The target is ribosome-binding factor A from Bacillota.

Target sequence: MSIKQERLNQIIFKEVSEIIQFSLKDPNIGFVTITDVQVTNDYSYATIYVSFLGKQERNEAGIKALNHGKGFIRSELAKKLTIRKVPELLFKLDETLTKSRKIDAILQEIKKDDK

Starting minibinder sequence: SRREREEEIARLKRELEELKAKIQEEFERVAENMEPEDREIGKKVLRALFFASFPGQDIEAIVDIHAELLGGSEKLKELIREFLEVMEKIYELQ

Structure prediction before any mutation:
């Protein structure tokens, strides 16, 4: 990966995080955070990996909602970037945290107490 | 006014950075006694918290989950709650 790609990954990470945090006011997405960004070599596409803290069904609904909103997010990103070509966005689940048995056990224990 | 709202957001973002530093410091103190696997999970969870979005979500549930994952310190729990409350204030002003 080139130095330019890595710098663009970090810029997209920061800017898309802020857009999701403060501009995309959709509670149907749930608790979401960006964990990684991977821009293609030709800068045409950016895969944005996200993690949720919820049950699998809720997380799958959240990722679908994010991808339905990707046009709005890309439009906001374009206002902040000075590059000629803004990549198309694709949101994908980062399953690294949700595959942890410790995290899963804690989530089940807490939700059981609430309901 | 717009200017007053923007100044308040800037002040709250500075407060967030101070809270992030305090949370990081407290986590590092607690993590000294954690197993290596738990420490690595905690590092990832903490980074995820700092970039999280949660409009309309139950703040206390988020606090409980993160405090447990990050070692369960009462000081850490209060710092995380404060961080999330400041985040909500910024969201409401935007």
């Amino acid at each position: 990966m080139s130095i330019k790609q890595e710098r663009l990954n970090q810029i997209i990470f920061k800017e898309v995080s802020e857009i999701i945090q403060f501009s995309l006011k959709d509670p149907n997405i749930g608790f979401v955070t960006i964990t990684d960004v991977q821009v293609t070599n030709d800068y045409s596409y950016a895969t944005i990996y996200v993690s949720f803290l919820g049950k699998q069904e809720r997380n799958e609904a959240g990722i679908k909602a994010l991808n339905h909103g990707k046009g709005f997010i890309r439009s906001e990103l374009a206002k902040k970037l000075t590059i000629r070509k803004v990549p198309e966005l694709l949101f994908k689940l980062d399953e690294t945290l949700t595959k942890s048995r410790k995290i899963d056990a804690i989530l089940q224990e807490i939700k059981k107490d609430d309901k | 006014s717009r200017r007053e709202r923007e100044e308040e957001i800037a002040r709250l973002k500075r407060e967030l950075e101070e809270l992030k530093a305090k949370i990081q410091e407290e986590f590092e103190r607690v993590a000294e006694n954690m197993e290596p696997e738990d420490r690595e999970i905690g590092k990832k969870v903490l980074r995820a918290l700092f970039f999280a979005s949660f409009p309309g979500q139950d703040i206390e549930a988020i606090v409980d989950i993160h405090a447990e994952l990050l070692g369960g310190s009462e000081k850490l729990k209060e710092l995380i709650r404060e961080f999330l409350e400041v985040m909500e204030k910024i969201y409401e002003l935007q």

All structures and effects on binding described here are predicted by computation, and none has been measured at the bench.

Round 1 makes two changes in the binder's second helix, Lys44 to Ile and Arg47 to Lys. Lys44 only grazes the target's Thr96 and Leu97, while Arg47 lies against target Phe13 and hydrogen-bonds to the backbone of Thr35. The pair scores below the starting design and is dropped. Ile44 settles against Leu97 and Lys47 still reaches Phe13, but the bond to Thr35 is gone. That may be the cost, though the two changes cannot be separated.

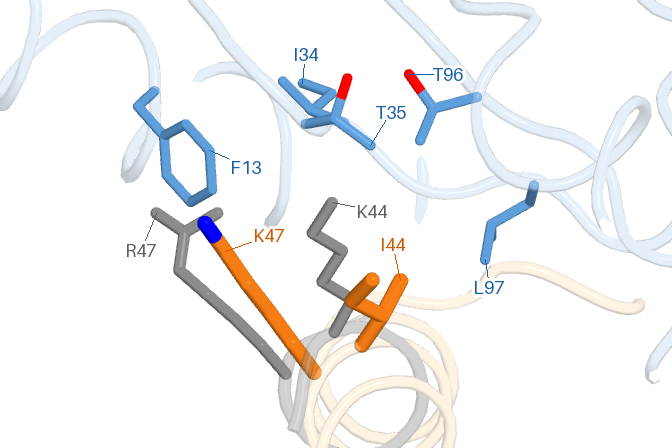
Arg47 to Lys and Lys44 to Ile near target Phe13, Thr35 and Leu97, with old side chains gray, new ones orange and target residues blue. These views use one predicted model apiece and draw its polar contacts as dashes; the text follows the consensus of the predictions, so the two can differ.

Round 2 changes His66 to Phe in the third helix, where the histidine rests on Phe31 in a target strand. Predicted affinity rises, and this design becomes the running best. Phe66 keeps the contact with Phe31 and also reaches target Leu53. A fully nonpolar ring probably suits this hydrophobic patch better than an imidazole, whose nitrogens need polar partners when buried.

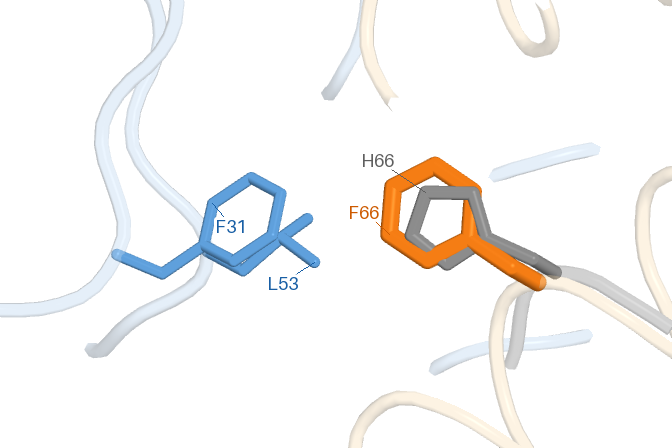
His66 to Phe, with target Phe31 and Leu53.

Round 3 combines Phe51 to Leu, in the second helix, with Phe66 to Thr. Phe51 lies along the target helix at Phe13 and Ser17, and Phe66 covers target Phe31 and Leu53. The result is a large predicted loss, so neither change is kept. Leu51 retains only Phe13, Thr66 retains only Phe31, and the binder's Ala48 loses its backbone hydrogen bond to target Thr33. The smaller side chains may leave the interface underfilled, but the share of each is unknown.

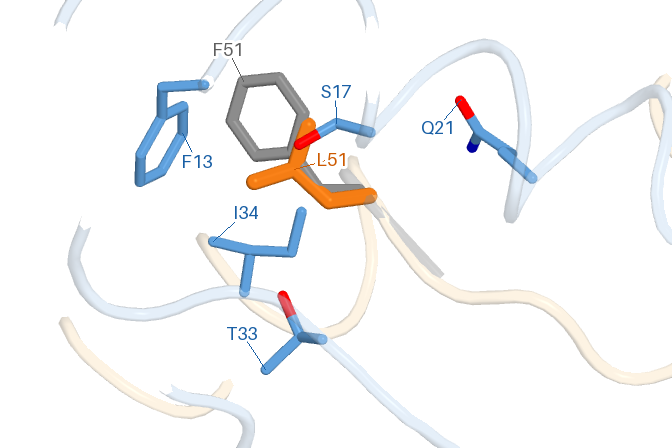
Phe51 to Leu, with target Phe13, Ser17, Gln21 and Thr33.

Round 4 tries Arg47 to Tyr on its own. In the running best, this arginine leans on the target's Phe13. The change is computed to be unfavorable and is set aside. Tyr47 leaves Phe13 and only brushes target Thr33. Arginine's long, flexible chain and flat charged tip may fit against the Phe13 ring in a way that a stiffer tyrosine cannot.

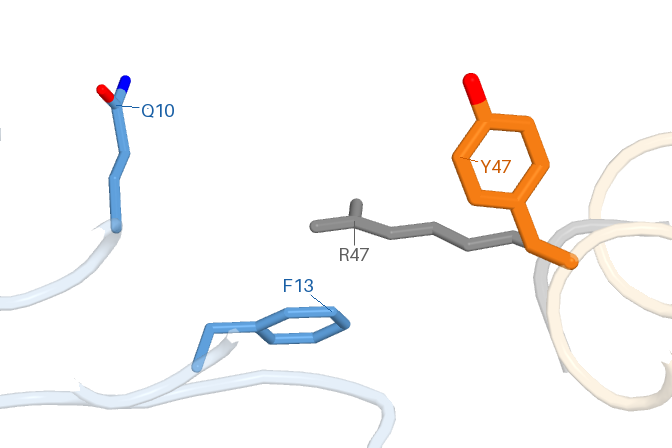
Arg47 to Tyr, with target Gln10 and Phe13.

Round 5 pairs Lys13 to Ser, in the binder's first helix, with Phe51 to Leu. Lys13 makes only glancing contact with target Phe22, and Phe51 touches target Phe13 and Ser17. This design scores far below the running best and is discarded. Ser13 has no consistent partner on the target, and Leu51 again gives up Ser17. These modest differences do not explain so large a drop. Leu51 has now appeared in two poor designs, but never alone.

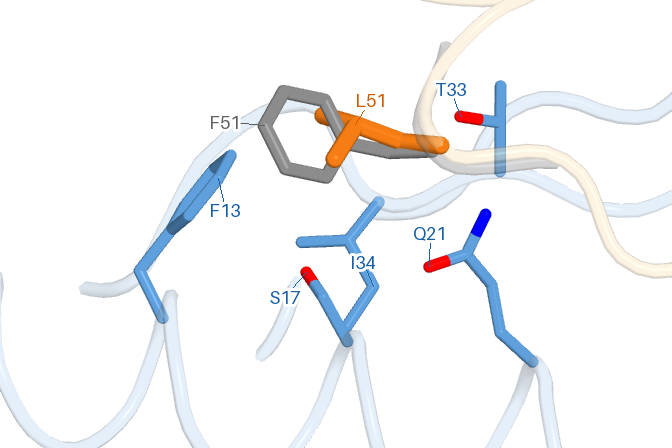
Phe51 to Leu beside target Phe13, Ser17, Gln21 and Thr33.

Round 6 changes Ala48 to Leu in the second helix and Ser53 to Asn in the loop that follows. Ala48 sits against target Thr33 and bonds to it through its own backbone. Ser53 nestles by target Ile20 and Gln21, hydrogen-bonds to the Ile20 backbone and pairs backbone to backbone with Val32. Predicted affinity falls sharply, and the running best stands. Leu48 touches target Val32, Thr33, Phe52, Leu53 and Leu97, and Asn53 bonds to the backbone of Ile20 and Leu24. However, the earlier bonds to Thr33 and Val32 both disappear, which suggests that added bulk pushes the binder off the target strand.

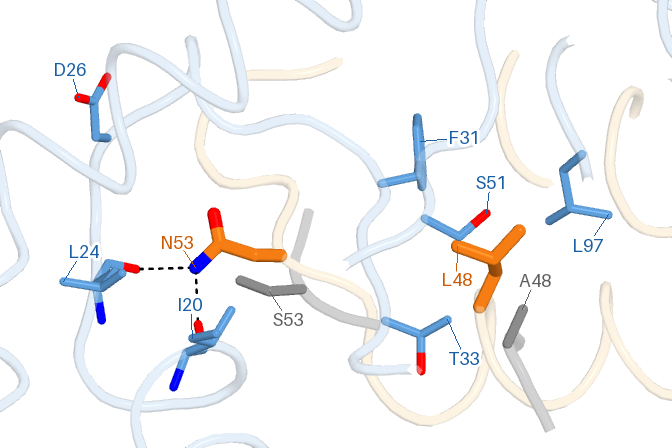
Ser53 to Asn and Ala48 to Leu, with target Ile20, Leu24, Phe31, Thr33 and Leu97.

Round 7 makes the single change Ser53 to Ile, replacing the loop serine that bonds to target Ile20 and Val32. It is expected to hurt badly and is not kept. The complex cannot be modelled with confidence, so the new contacts are unknown. Isoleucine is branched and lacks a hydroxyl, and together with the asparagine result this suggests a tight site suited to a small hydrogen-bond donor.

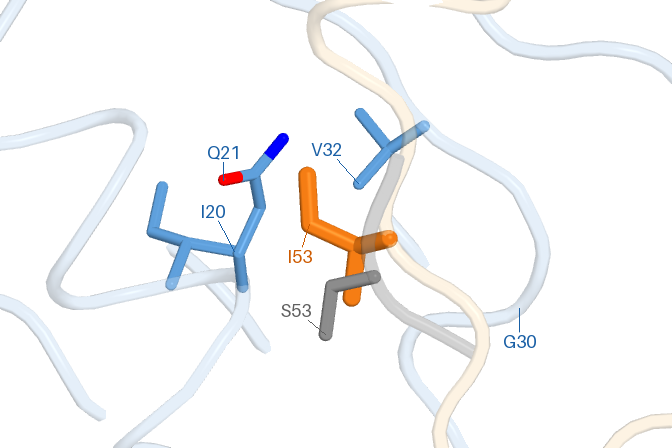
Ser53 to Ile, with target Ile20, Gln21, Gly30 and Val32.

Round 8 changes Phe50 to Ser in the second helix. Phe50 meets the target only through a hydrogen bond from its backbone to Gln21. The variant gives a large predicted loss and is dropped. Ser50 makes the same bond, so the interface contacts offer no explanation. The ring may instead support the binder's own core, holding the helix and the following loop in shape.

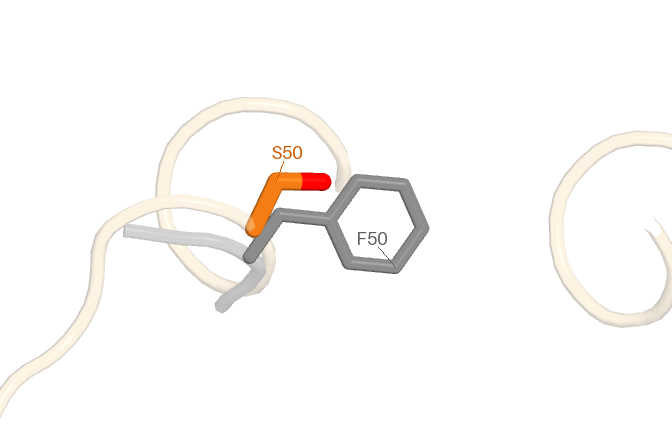
Phe50 to Ser, with no target residue near enough to be drawn.

Round 9 changes Val45 to Tyr, also in the second helix, where the valine hardly reaches target Ile103. This brings a predicted gain, and Tyr45 joins Phe66 in the running best. The tyrosine lies against target Leu97, although the binder's Leu69 loses touch with Ile106. The longer aromatic side chain probably bridges a gap to a hydrophobic surface that valine is too short to use.

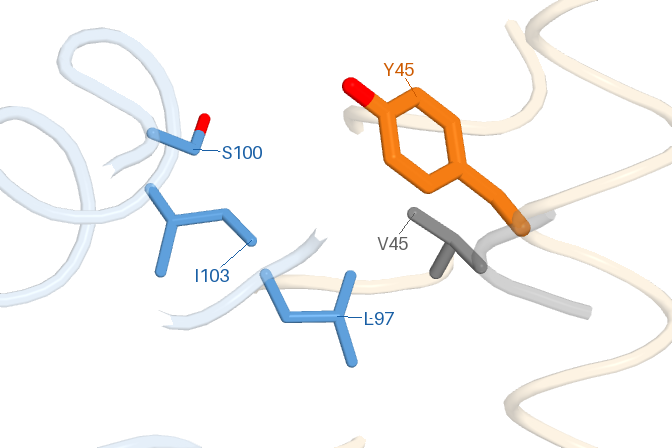
Val45 to Tyr, with target Leu97, Ser100 and Ile103.

Round 10 changes Tyr91 to Leu in the fourth helix. Tyr91 rests against Lys25 in a target loop and also bonds to it through its own backbone. The variant scores about level with the running best, and the tyrosine stays. Leu91 touches target Phe22 and Lys25 but lacks the hydrogen bond. The added nonpolar contact may roughly offset what is lost.

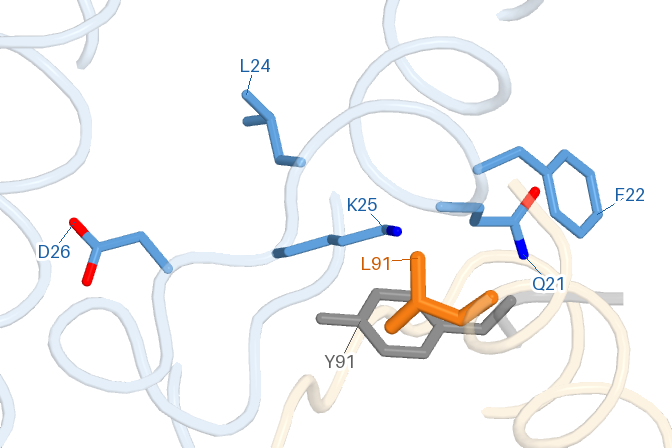
Tyr91 to Leu, with the target stretch from Gln21 to Asp26.

Round 11 changes Phe66 to His, the starting residue. At this stage the phenylalanine's partner is target Phe31. The reversal is computed to be strongly unfavorable, so Phe66 remains. His66 still touches Phe31, and the binder even gains contacts elsewhere, from Tyr45 to target Leu97 and Ile103 and from Leu69 to Ile106. As in round 2, the likely explanation is that this patch prefers a nonpolar ring, a difference that contact alone does not show.

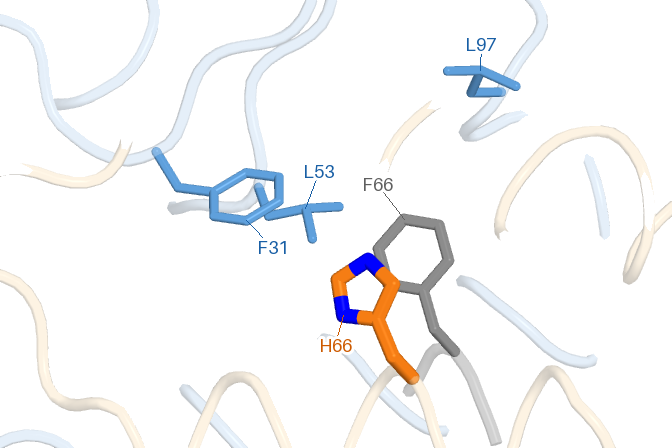
Phe66 to His, with target Phe31, Leu53 and Leu97.

Round 12 combines Pro55 to Gln, in the loop after the second helix, with Tyr91 to Arg. Pro55 touches target Pro27, and Tyr91 rests on and bonds to target Lys25. The pair scores above the running best, and both changes are carried forward. Gln55 lies against Lys25 and hydrogen-bonds to the backbone of Leu24 and Asp26. Arg91 keeps the bond to Lys25 and adds side-chain bonds to the backbone of Gln21 and Leu24. The end of a helix and its adjoining loop tend to expose carbonyl oxygens, which these long donors probably satisfy. Neither change is tested alone, so the credit belongs to the pair.

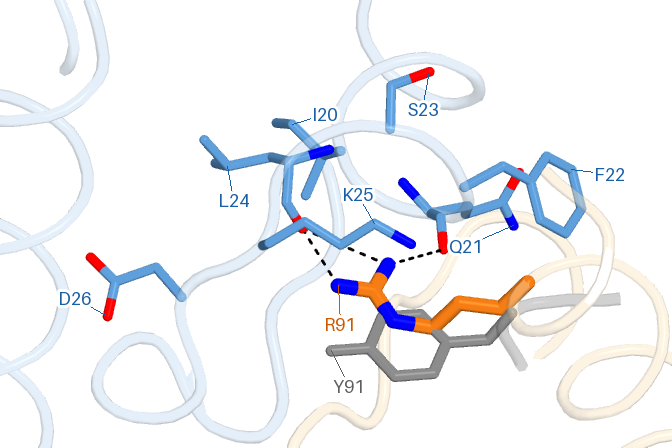
Tyr91 to Arg, with target residues Ile20 through Asp26.

Round 13 changes Glu68 to Trp in the third helix, where the glutamate lies against target Ile106. Predicted affinity is essentially unchanged, and Glu68 is retained. Trp68 keeps Ile106 and extends to target Lys102. This may be an exposed rim of the interface, where a large ring buries too little surface to matter.

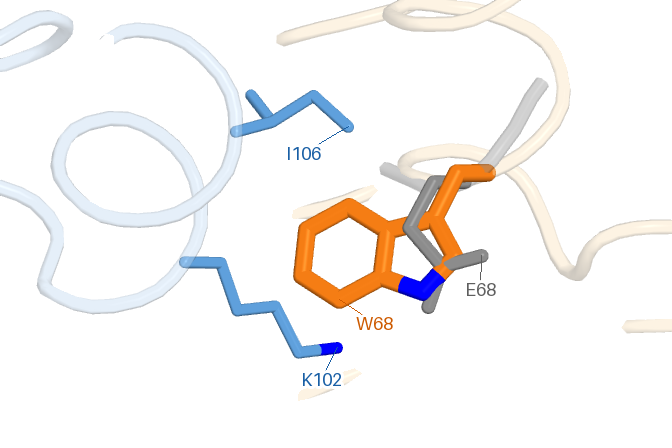
Glu68 to Trp, with target Lys102 and Ile106.

Round 14 changes the neighboring Leu69 to Phe. The leucine fits among Lys102, Ile103 and Ile106 on a target helix. The change is expected to hurt and is left out. Phe69 keeps Lys102 and Ile103 but loses Ile106, and the binder's Ile65 parts from target Ile110. The rigid ring probably fits less closely and nudges the two helices apart.

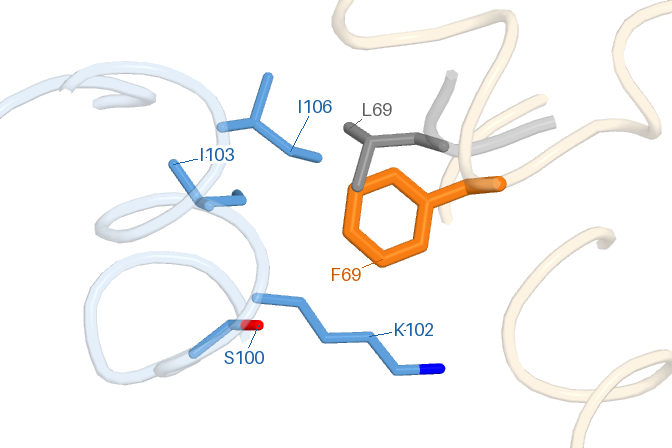
Leu69 to Phe, with target Ser100, Lys102, Ile103 and Ile106.

Round 15 makes two second-helix changes, Ala48 to Tyr and Phe51 to Leu. Ala48 touches and bonds to target Thr33, and Phe51 lies on target Phe13 and Ser17. Together they give a predicted loss and are not adopted. Tyr48 preserves the Thr33 bond and spreads to target Thr35, Thr96 and Leu97. Leu51 keeps Phe13, loses Ser17 and bonds through its backbone to Gln21. The broader contact brings no net benefit, and which change is responsible remains unclear.

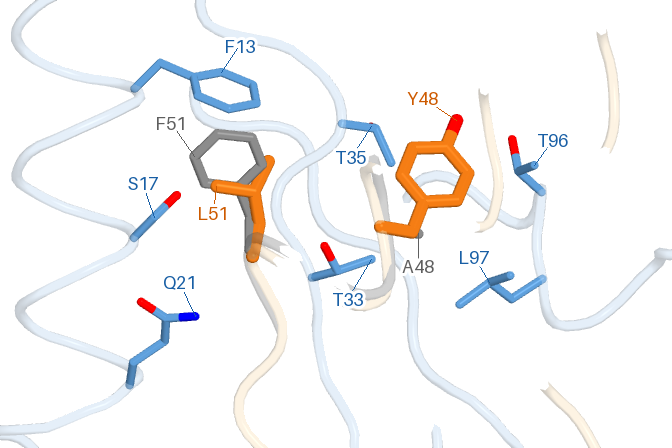
Phe51 to Leu and Ala48 to Tyr, with target Phe13, Ser17, Thr33, Thr35 and Leu97.

Round 16 changes Ile90 to Trp in the fourth helix, where the isoleucine sits against target Phe22. Predicted affinity falls steeply, and the change is rejected. No reliable binding arrangement emerges for this variant. The indole may be too large for the space beside Phe22, though that is uncertain without a dependable structure.

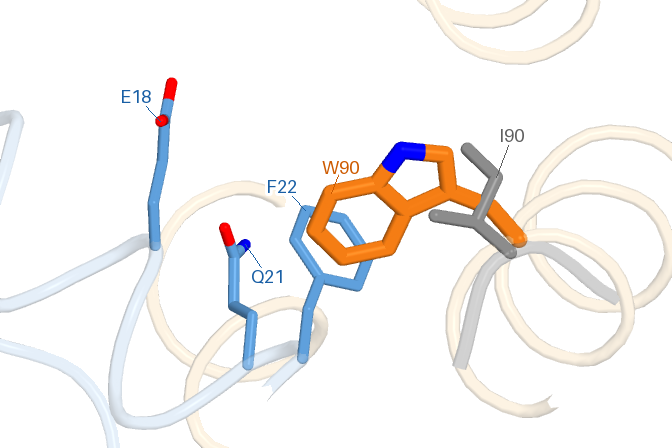
Ile90 to Trp, overlaid on the earlier design's pose, with target Glu18, Gln21 and Phe22.

Round 17 tries Phe51 to Asn alone, replacing the ring that touches target Phe13 and Ser17. The change is computed to be roughly neutral, and Phe51 stays. Asn51 still meets Phe13 and bonds through its backbone to target Gln21. An aromatic ring therefore seems unnecessary here, at least in this design. That cautions against blaming Leu51 for the earlier losses simply because it is smaller.

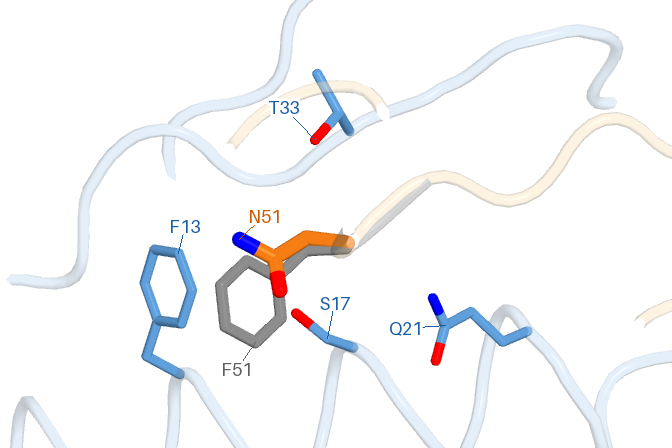
Phe51 to Asn, with target Phe13, Ser17, Gln21 and Thr33.

Round 18 changes Ile90 to Val, shortening the side chain that rests on target Phe22. The variant scores about the same as the running best, which is retained. Val90 keeps the Phe22 contact. Set beside the tryptophan result, this suggests that a compact branched side chain is enough and that there is little room for a much larger one.

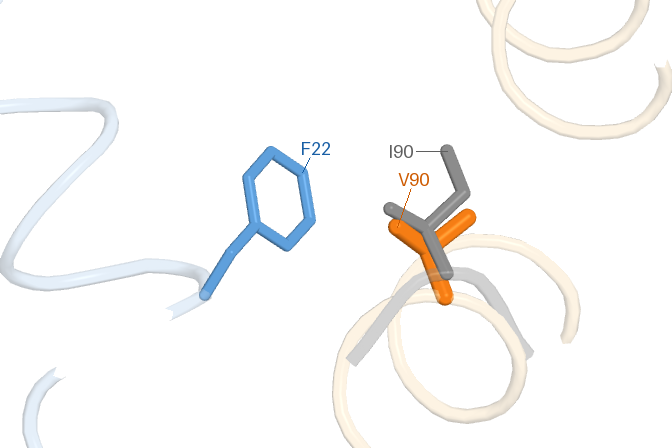
Ile90 to Val, with target Phe22.

The best design overall comes from round 12 and carries Val45 to Tyr, Pro55 to Gln, His66 to Phe and Tyr91 to Arg. It scores far above the starting design, and its interface is predicted with confidence. In this model Tyr45 also hydrogen-bonds to target Ser100.

Final sequence: SRREREEEIARLKRELEELKAKIQEEFERVAENMEPEDREIGKKYLRALFFASFQGQDIEAIVDIFAELLGGSEKLKELIREFLEVMEKIRELQ

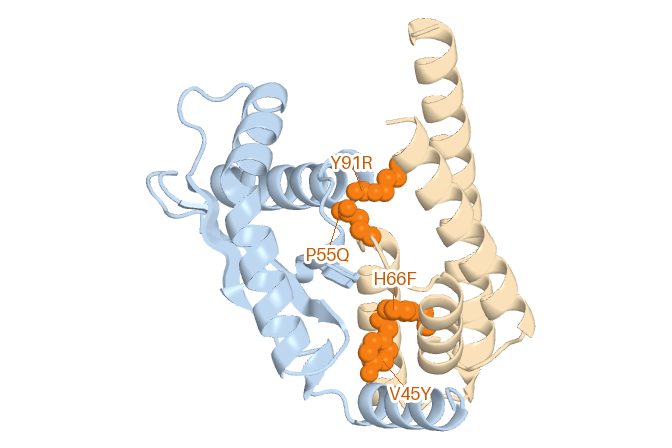
The final complex, with the target pale blue, the binder pale orange and the side chains that differ from the start as orange spheres.

The predictions favor a binder that covers this target's hydrophobic patches with well-fitted side chains: phenylalanine at binder position 66 against target Phe31, tyrosine at 45 against Leu97, leucine at 69 against Ile103 and Ile106, and isoleucine or valine at 90 against Phe22. They also favor hydrogen bonds to the target's backbone, from a small serine at 53 to Ile20 and Val32, and from glutamine at 55 and arginine at 91, as a pair, to the stretch from Gln21 to Asp26.

The binder's Arg47 and Phe50 are best left in place, as is Ala48, although larger residues there were tried only alongside other changes. Positions 51 and 68 each tolerate at least one very different side chain. The predictions argue against extra bulk at 53, 69 and 90 and against a polar residue at 66, and they show that touching more of the target does not by itself improve a design.